Nanobody replacements against a Chenopodioideae cysteine proteinase inhibitor

Target, a cysteine proteinase inhibitor from Chenopodioideae, possibly one domain of it: MRRRSICSAQPTKNLGGLQPVEPTNPKIQEIAAWAVEEHNKEQGTCLEYEKVLKAEQQVVAGMMYYIELEAANGCLMNKYFAKVFDQSWTQTRKLEEFKCMRQDNERIAIAN

Starting nanobody, numbered sequentially along the chain: QVQLQESGGGLVQAGGSLRLSCAASRSLSEFLAMNWYRQPPGMQRELVATILSNGKAFYADSVKGRFTISRDRARNTVYLQMNSLKPEDTGVYYCNAERRSGGSGYAPEYWGQGTQVTVSS

Backbone model:
């Protein structure tokens, strides 16, 4: 019988890269909606989630989601970036980052 | 505690239709999302459809155009209308609910016991 190093207490470093995810993927949609609601609760805002523009994910000890989304702020549709950690086996989810992506980054063709 | 009860599974010929129901013991307004997963024989559970609290629905590519998720908030029930069924749709279908966040760091979800769908060729 061969001894395997499986028994060693070696931490596993996640080296996975970012992988694109379809914006219409139902998991991404759920994570994005959650991120908007969590931001609203933490900051006292009333953003209304609209849709995902772009998403990527990365395997860590769980999953890290990087999501560009649109949400309404009153009558205005604004673009936001959300970074969400999700670890399903502990039912842990954290909003790591949420920020408005003003079009000074790219756009909003209207020019703010 | 949240209880979810699925119903409506059964045996159906390819090309047929079924409607699954998931009755929740709590108001649907307490949930961020209601989801349908399925577990094909010998495979891992996969997300099939989600309906968000704002009413928008999203689907896995394998079921788009054939399945429709909907809800009846008065009856605290979520439905999955499955049309044009294929043998590949065979599996145990689970209702899943994600509670609205009570704060950062915890995202509770709840599962039903599942209902069998078998699509014969």
């Amino acid at each position: 019988m061969r001894r395997r190093s499986i028994c060693s207490a070696q931490p596993t470093k996640n080296l996975g890269g970012l992988q694109p995810v379809e914006p219409t993927n139902p998991k991404i949609q759920e994570i994005a909606a959650w991120a908007v609601e969590e931001h609203n609760k933490e900051q006292g805002t009333c953003l209304e989630y609209e849709k995902v523009l772009k998403a990527e994910q990365q395997v860590v000890a769980g999953m890290m989601y990087y999501i560009e989304l649109e949400a309404a702020n009153g009558c205005l549709m604004n673009k936001y970036f959300a970074k969400v950690f999700d670890q399903s086996w502990t039912q842990t989810r954290k909003l790591e980052e949420f920020k408005c992506m003003r079009q000074d980054n790219e756009r909003i063709a209207i020019a703010n | 505690q949240v209880q979810l009860q699925e119903s409506g599974g059964g045996l159906v010929q390819a090309g047929g239709s079924l409607r699954l129901s998931c009755a929740a013991s709590r108001s649907l307004s307490e949930f961020l999302a209601m989801n349908w997963y399925r577990q094909p024989p010998g495979m891992q559970r996969e997300l099939v459809a989600t309906i968000l609290s704002n009413g928008k629905a999203f689907y896995a590519d394998s079921v788009k155009g054939r399945f429709t998720i909907s809800r009846d908030r008065a009856r605290n029930t979520v439905y999955l209308q499955m049309n044009s069924l294929k043998p590949e749709d065979t599996g145990v279908y689970y209702c899943n609910a994600e509670r609205r966040s009570g704060g950062s760091g915890y995202a509770p979800e709840y599962w039903g016991q599942g209902t069998q769908v078998t699509v014969s060729s």

Structures and effects are all computational, so a prediction, rather than an assay, settles each comparison.

The first mutant, Leu52→Phe + Ala107→Leu, ranks far worse than the starting nanobody. Leu52, in CDR2, lies against the target's Gln29, Ala33 and Tyr49, while Ala107, in CDR3, forms a backbone hydrogen bond with target Gln91 and rests on Arg93. Both replacements add bulk, so crowding is possible, but the mutant cannot be placed reliably on the target. The start remains the incumbent.

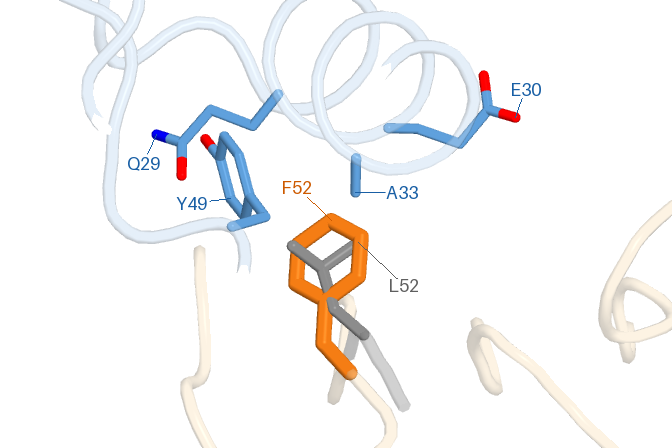
Leu52→Phe near target Gln29, Glu30, Ala33 and Tyr49, with the old side chain gray, the new one orange and target residues blue. Dashes in these pictures mark polar contacts in a single prediction; the text follows the consensus of the predictions, so the two can differ.

With Lys56→Tyr + Gly103→Lys, predicted affinity falls sharply. The incumbent's Lys56, in CDR2, binds target Glu50 through both a salt bridge and a hydrogen bond to its backbone, whereas Gly103, in CDR3, only grazes Glu38. Tyrosine cannot supply that salt bridge, though with no dependable model of the complex the cause stays open.

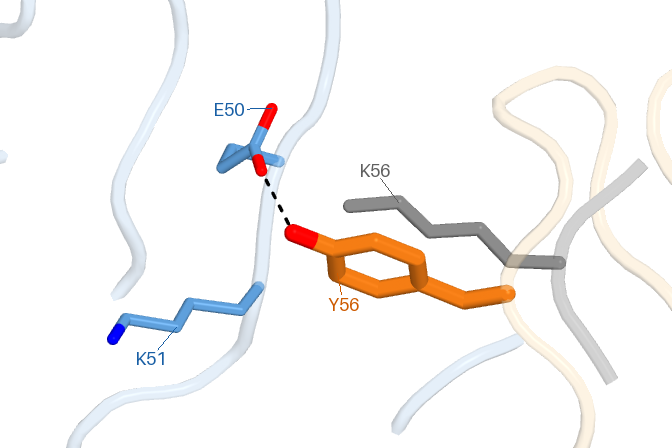
Lys56→Tyr beside target Glu50 and Lys51.

Ala33→Val + Leu52→Val is predicted to weaken binding. The nanobody's Ala33, in CDR1, hardly reaches target Glu30. Valine at 52 is shorter than leucine and may not span the patch from target Gln29 to Tyr49, but the mutant's binding mode is too uncertain to check this.

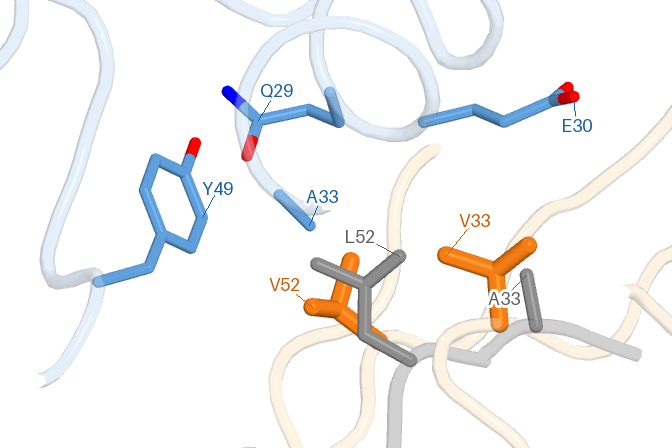
Leu52→Val and Ala33→Val with target Gln29, Glu30, Ala33 and Tyr49.

Gly102→Asp + Ala107→Pro scores far above the incumbent and takes its place. Position 102 only brushes target Lys41, before and after. Position 107 leaves Gln91 and Arg93, and the proline, which has no backbone NH to donate, sits against Trp34 on the target's helix.

The surrounding CDR3 contacts shift too. Gly103 and Gly105 gain backbone hydrogen bonds to target Lys41 and Trp34, and Ser104 gains a hydrogen bond to Glu38. Ser101 gives up its contacts with Trp34 and Glu38, and the nanobody's Glu98 loses its salt bridge to Arg93. The loop appears to settle more fully along the helix, although this pair alone cannot assign the credit.

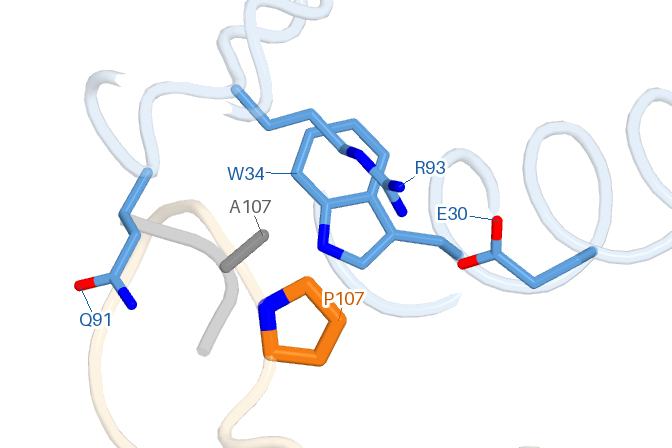
Ala107→Pro among target Glu30, Trp34, Gln91 and Arg93.

For Tyr59→Val, predicted binding is stronger, and this mutant becomes the incumbent. Tyrosine and valine at this CDR2 position both make only marginal contact with target Thr24 and Pro26. The gain belongs to this single replacement, but the contacts do not explain it.

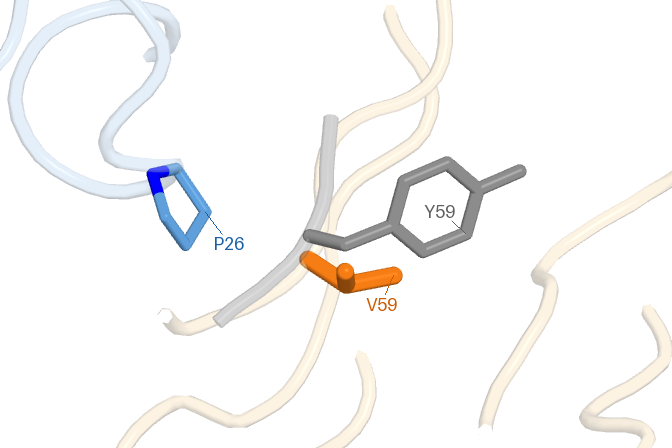
Tyr59→Val near target Pro26.

Leu52→Val + Phe58→Thr ranks worse. Valine keeps target Ala33 but no longer reaches Gln29 or Tyr49. Threonine at 58, also in CDR2, meets the same Thr24, Pro26 and Gln29 as phenylalanine, with less nonpolar surface to offer. Between them, Lys56 loses both bonds to target Glu50 and leans on Lys51. Shrinking these two side chains probably loosens the hold of the whole loop.

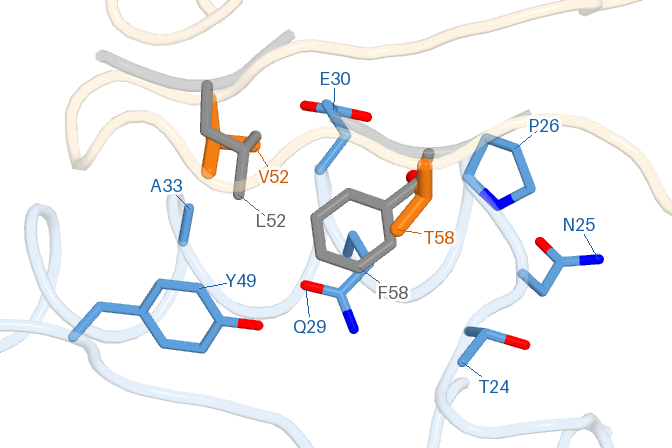
Phe58→Thr and Leu52→Val with target Thr24, Pro26, Gln29, Ala33 and Tyr49.

Leu32→Asp + Lys56→Arg is predicted to weaken binding greatly. Leu32, in CDR1, covers Ala33, Trp34 and Glu37 on the target's helix. Aspartate would put a negative charge on that partly nonpolar patch, next to a glutamate, while arginine preserves the positive charge at 56. Chemistry casts more suspicion on the aspartate, but no trustworthy complex emerges to confirm it.

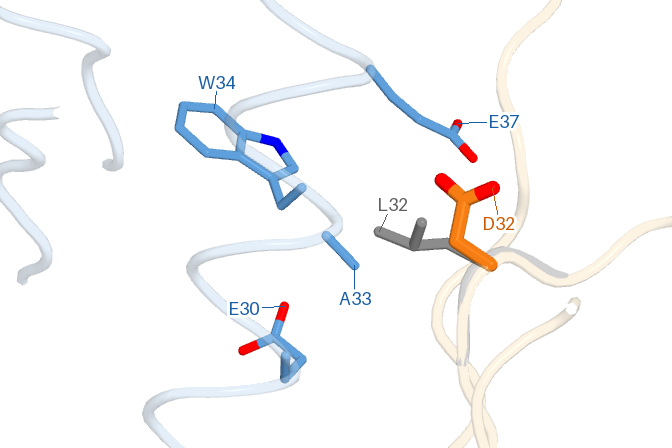
Leu32→Asp, laid onto the earlier design's pose, with target Glu30, Ala33, Trp34 and Glu37.

Leu32→Arg + Phe58→Gln also scores far below the incumbent, again without a settled binding mode. Arginine could in principle pair with target Glu37, but the mutant trades two hydrophobic side chains for polar ones, at Trp34 and at Pro26. A complementary charge seems insufficient to make up for this.

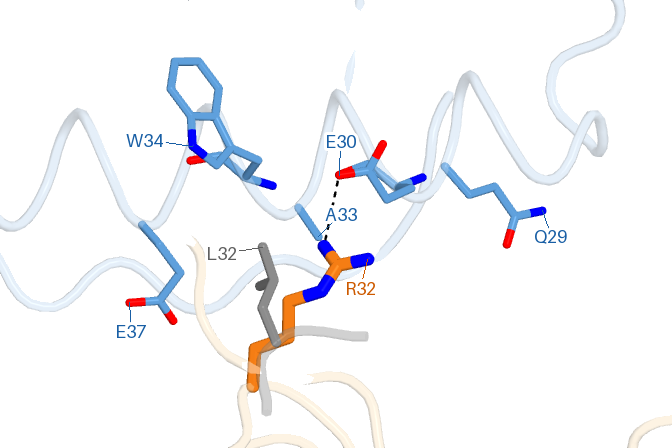
Leu32→Arg near target Gln29, Glu30, Ala33, Trp34 and Glu37.

Predicted affinity falls steeply with Leu32→Gly + Gly105→Phe. Glycine removes the side chain that covers target Ala33 and Trp34. Phenylalanine adds a ring where the incumbent's CDR3 backbone comes close enough to hydrogen-bond with Trp34 and Glu38. A gap at one site or crowding at the other could account for the result, and the model is too uncertain to distinguish them.

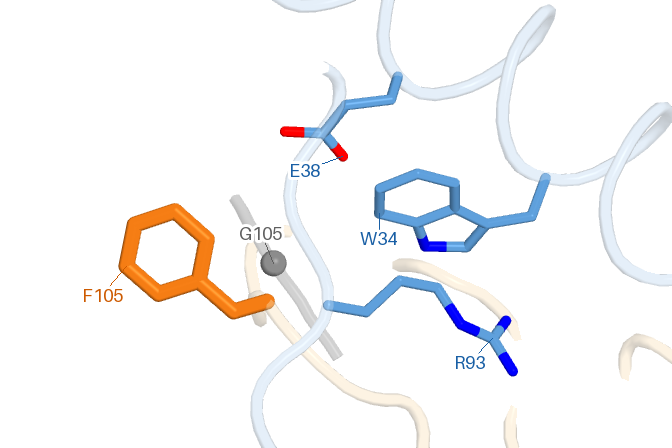
Gly105→Phe with target Trp34, Glu38 and Arg93.

Ser53→His + Gly103→Val is predicted to strengthen binding, and both replacements are carried forward. Ser53, in CDR2, just skims target Glu37, and histidine has no consistent partner. Val103 retains the backbone hydrogen bond that glycine makes to target Lys41. Valine might stiffen the loop, but no new contact accounts for the gain, and neither replacement is tested alone.

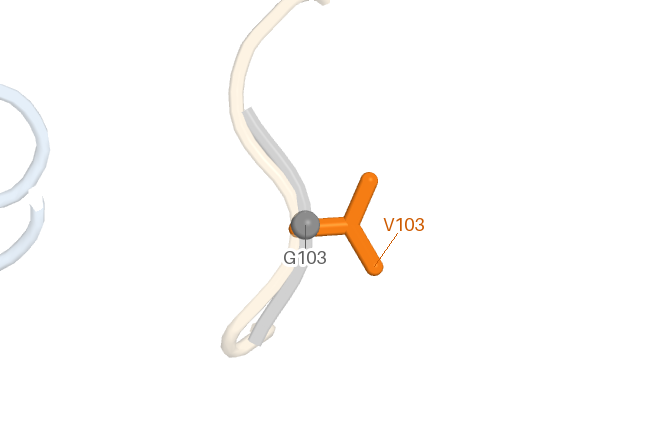
Gly103→Val, with no target residue close enough to be drawn.

With Ala33→Ser + Phe58→Leu, predicted binding is weaker. Serine stays as remote from target Glu30 as alanine, and leucine still lies against Thr24, Pro26 and Gln29. Elsewhere, Leu52 picks up Glu30 and Glu98 regains its salt bridge to Arg93, but Lys56 loses its salt bridge to Glu50 and framework Lys64 loses its hydrogen bond to Thr24. Like the threonine and glutamine mutants, this one is consistent with a preference for a flat ring over target Pro26, although each carries a second replacement.

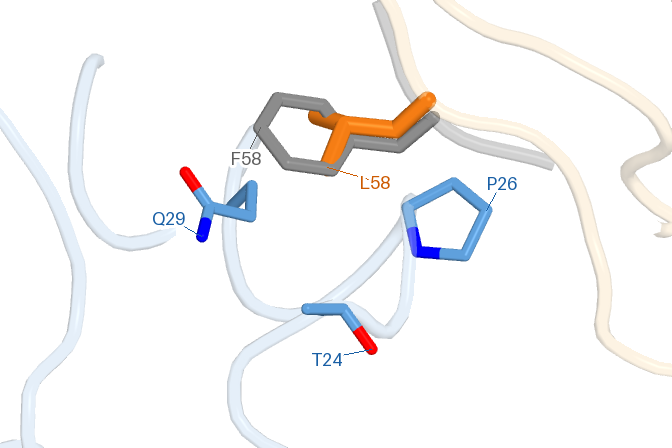
Phe58→Leu against target Thr24, Pro26 and Gln29.

Ser104→Asn + Pro107→Arg ranks far worse. Asparagine drops the serine's hydrogen bond to target Glu38 and finds no stable alternative. Arg107 leaves Trp34 for the contacts that alanine once made with Gln91 and Arg93. It adds a salt bridge to Asp86, but also sits near the positive charges of Lys27 and Arg93. The nanobody's hydrogen bonds from Val103 to Lys41, Gly105 to Trp34 and Lys64 to Thr24 disappear. One new ion pair appears to be poor compensation for a weaker hold on the helix.

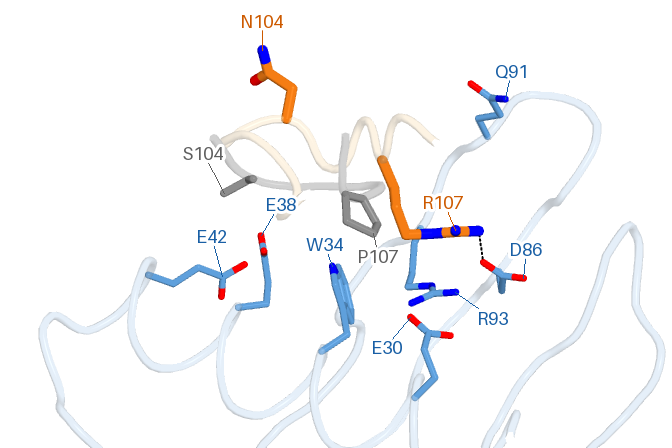
Pro107→Arg and Ser104→Asn among target Trp34, Glu38, Asp86, Gln91 and Arg93.

Predicted affinity falls for Lys56→Arg + Ser101→Arg. Arg56 keeps both bonds to target Glu50 and also packs against it, while Arg101, in CDR3, keeps the backbone hydrogen bond to Lys41. The contacts show no loss that would explain the result, so even a replacement that conserves charge and partners cannot be assumed harmless.

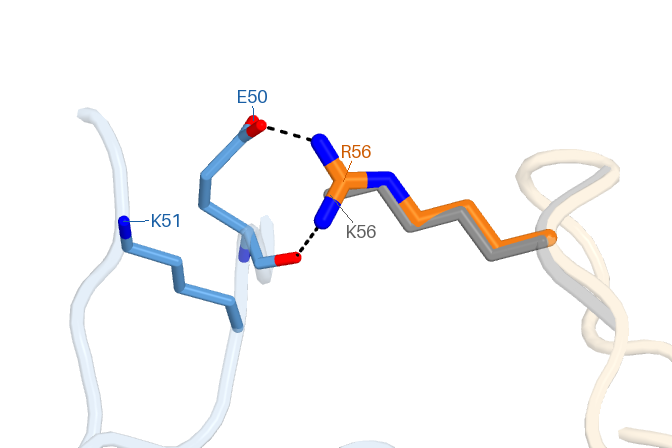
Lys56→Arg beside target Glu50 and Lys51.

Glu98→His + Tyr106→Ile, both in CDR3, scores below the incumbent. Histidine still touches target Glu30 and removes the close approach of two negative charges, which should help. However, Tyr106 spreads across target Ser88, Gln91, Thr92 and Arg93, and isoleucine reaches only Gln91 and Thr92. The bond from Lys64 to Thr24 is also lost. Reduced coverage may outweigh any electrostatic relief, though the two effects are not separated.

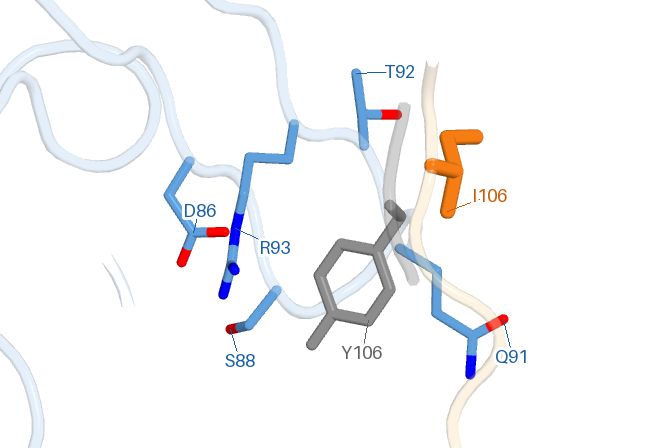
Tyr106→Ile with target Asp86, Ser88, Gln91, Thr92 and Arg93.

Pro107→Met is predicted to weaken binding by a wide margin. Methionine abandons target Trp34, forms the backbone hydrogen bond with Gln91 and rests on Arg93. Gly105 and Glu98 also bond to Arg93, and Leu52 gains Glu30. In exchange, Val103, Ser104 and Gly105 lose their hydrogen bonds to target Lys41, Glu38 and Trp34.

This single replacement shows that the proline itself matters. Alanine, arginine and methionine all pair with the target's strand at Gln91, and all belong to lower-ranking designs. The likely reason is that proline's ring and restricted backbone favor a loop shape that follows the helix.

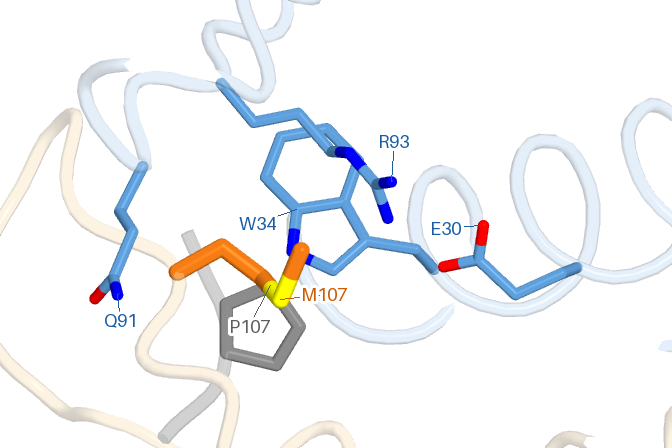
Pro107→Met among target Glu30, Trp34, Gln91 and Arg93.

For Lys56→Arg + Tyr106→Ile, predicted binding is much weaker. Arginine again preserves the bonds to target Glu50, while isoleucine keeps Gln91 and Arg93 but misses Ser88 and Thr92. Both Ile106 mutants thus cover less of this patch than tyrosine does. Arg56 also appears only in lower-ranking mutants, however, so the loss cannot be pinned on either replacement.

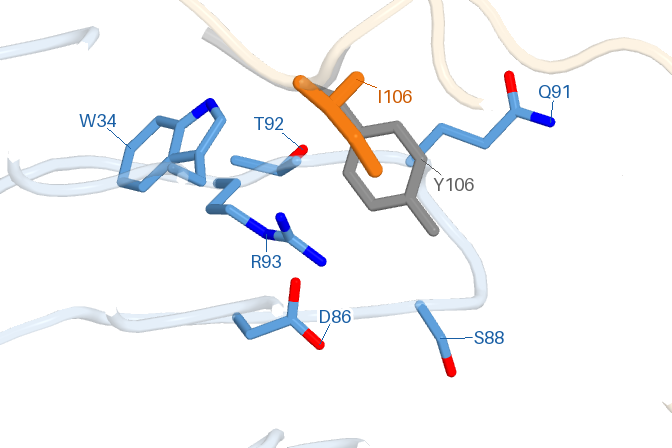
Tyr106→Ile with target Trp34, Ser88, Gln91, Thr92 and Arg93.

Arg100→Tyr + Ser104→Thr ranks far worse. In the incumbent's CDR3, Arg100 forms a salt bridge with target Glu37, and Ser104 hydrogen-bonds to Glu38. Tyrosine removes the charge, and threonine keeps a hydroxyl but adds a methyl group beside it. Disrupted contact with these glutamates is a reasonable guess, since the mutant yields no reliable complex.

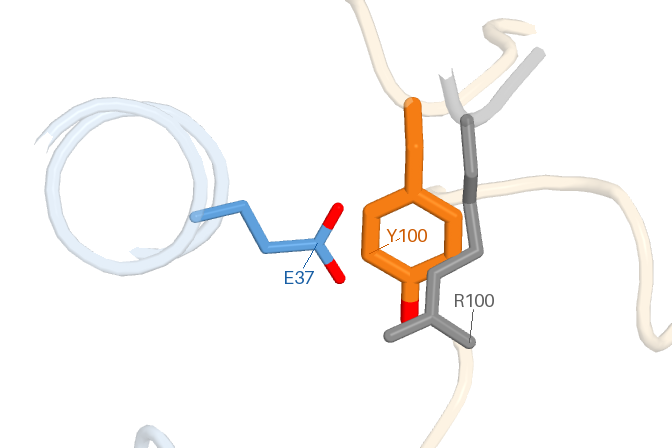
Arg100→Tyr, laid onto the earlier design's pose, beside target Glu37.

The best design overall carries Ser53→His + Tyr59→Val + Gly102→Asp + Gly103→Val + Ala107→Pro. It ranks far better than the start, and its interface is predicted with confidence.

Final nanobody: QVQLQESGGGLVQAGGSLRLSCAASRSLSEFLAMNWYRQPPGMQRELVATILHNGKAFVADSVKGRFTISRDRARNTVYLQMNSLKPEDTGVYYCNAERRSDVSGYPPEYWGQGTQVTVSS

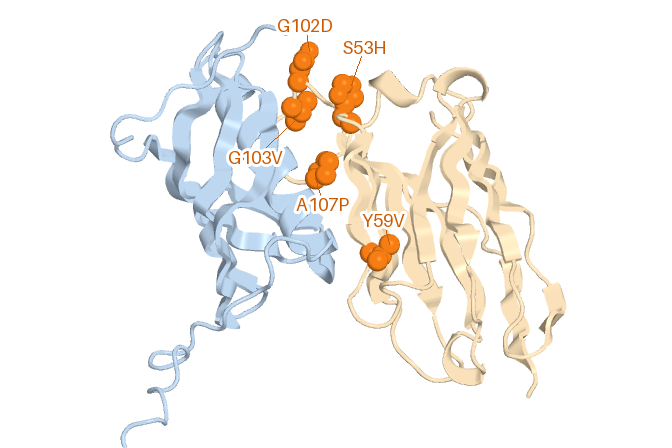
The whole final complex, with the target pale blue, the nanobody pale orange and the side chains that differ from the start as orange spheres.

On this target, the predictions favor a binder that follows the helix from Pro26 to Lys41. The clearest preference is for proline at nanobody position 107, against target Trp34, with residues 101, 103 and 105 hydrogen-bonding to the helix through their backbones. Valine is also favored over tyrosine at 59, for reasons the contacts leave unclear.

The other preferences rest on paired replacements or unchanged contacts and are less certain. Nonpolar patches appear to want Leu32 over target Ala33 and Trp34, Leu52 between Gln29 and Tyr49, and aromatic rings at 58, over Pro26, and at 106, across Gln91 to Arg93. Framework Leu47 and CDR2 Thr50 add cover at Pro26. The target's Glu37, Glu38 and Glu50 are served by Arg100, the small hydroxyl side chain of Ser104, and Lys56 respectively, while Asn54 and Lys64 add hydrogen bonds to Tyr49 and Thr24.

The predictions argue against charge or glycine at 32, smaller side chains at 52, 58 and 106, added bulk at 104 and 105, and loss of positive charge at 56 or 100. Above all, they disfavor trading the CDR3 contacts along the helix for new bonds to Gln91 and Arg93.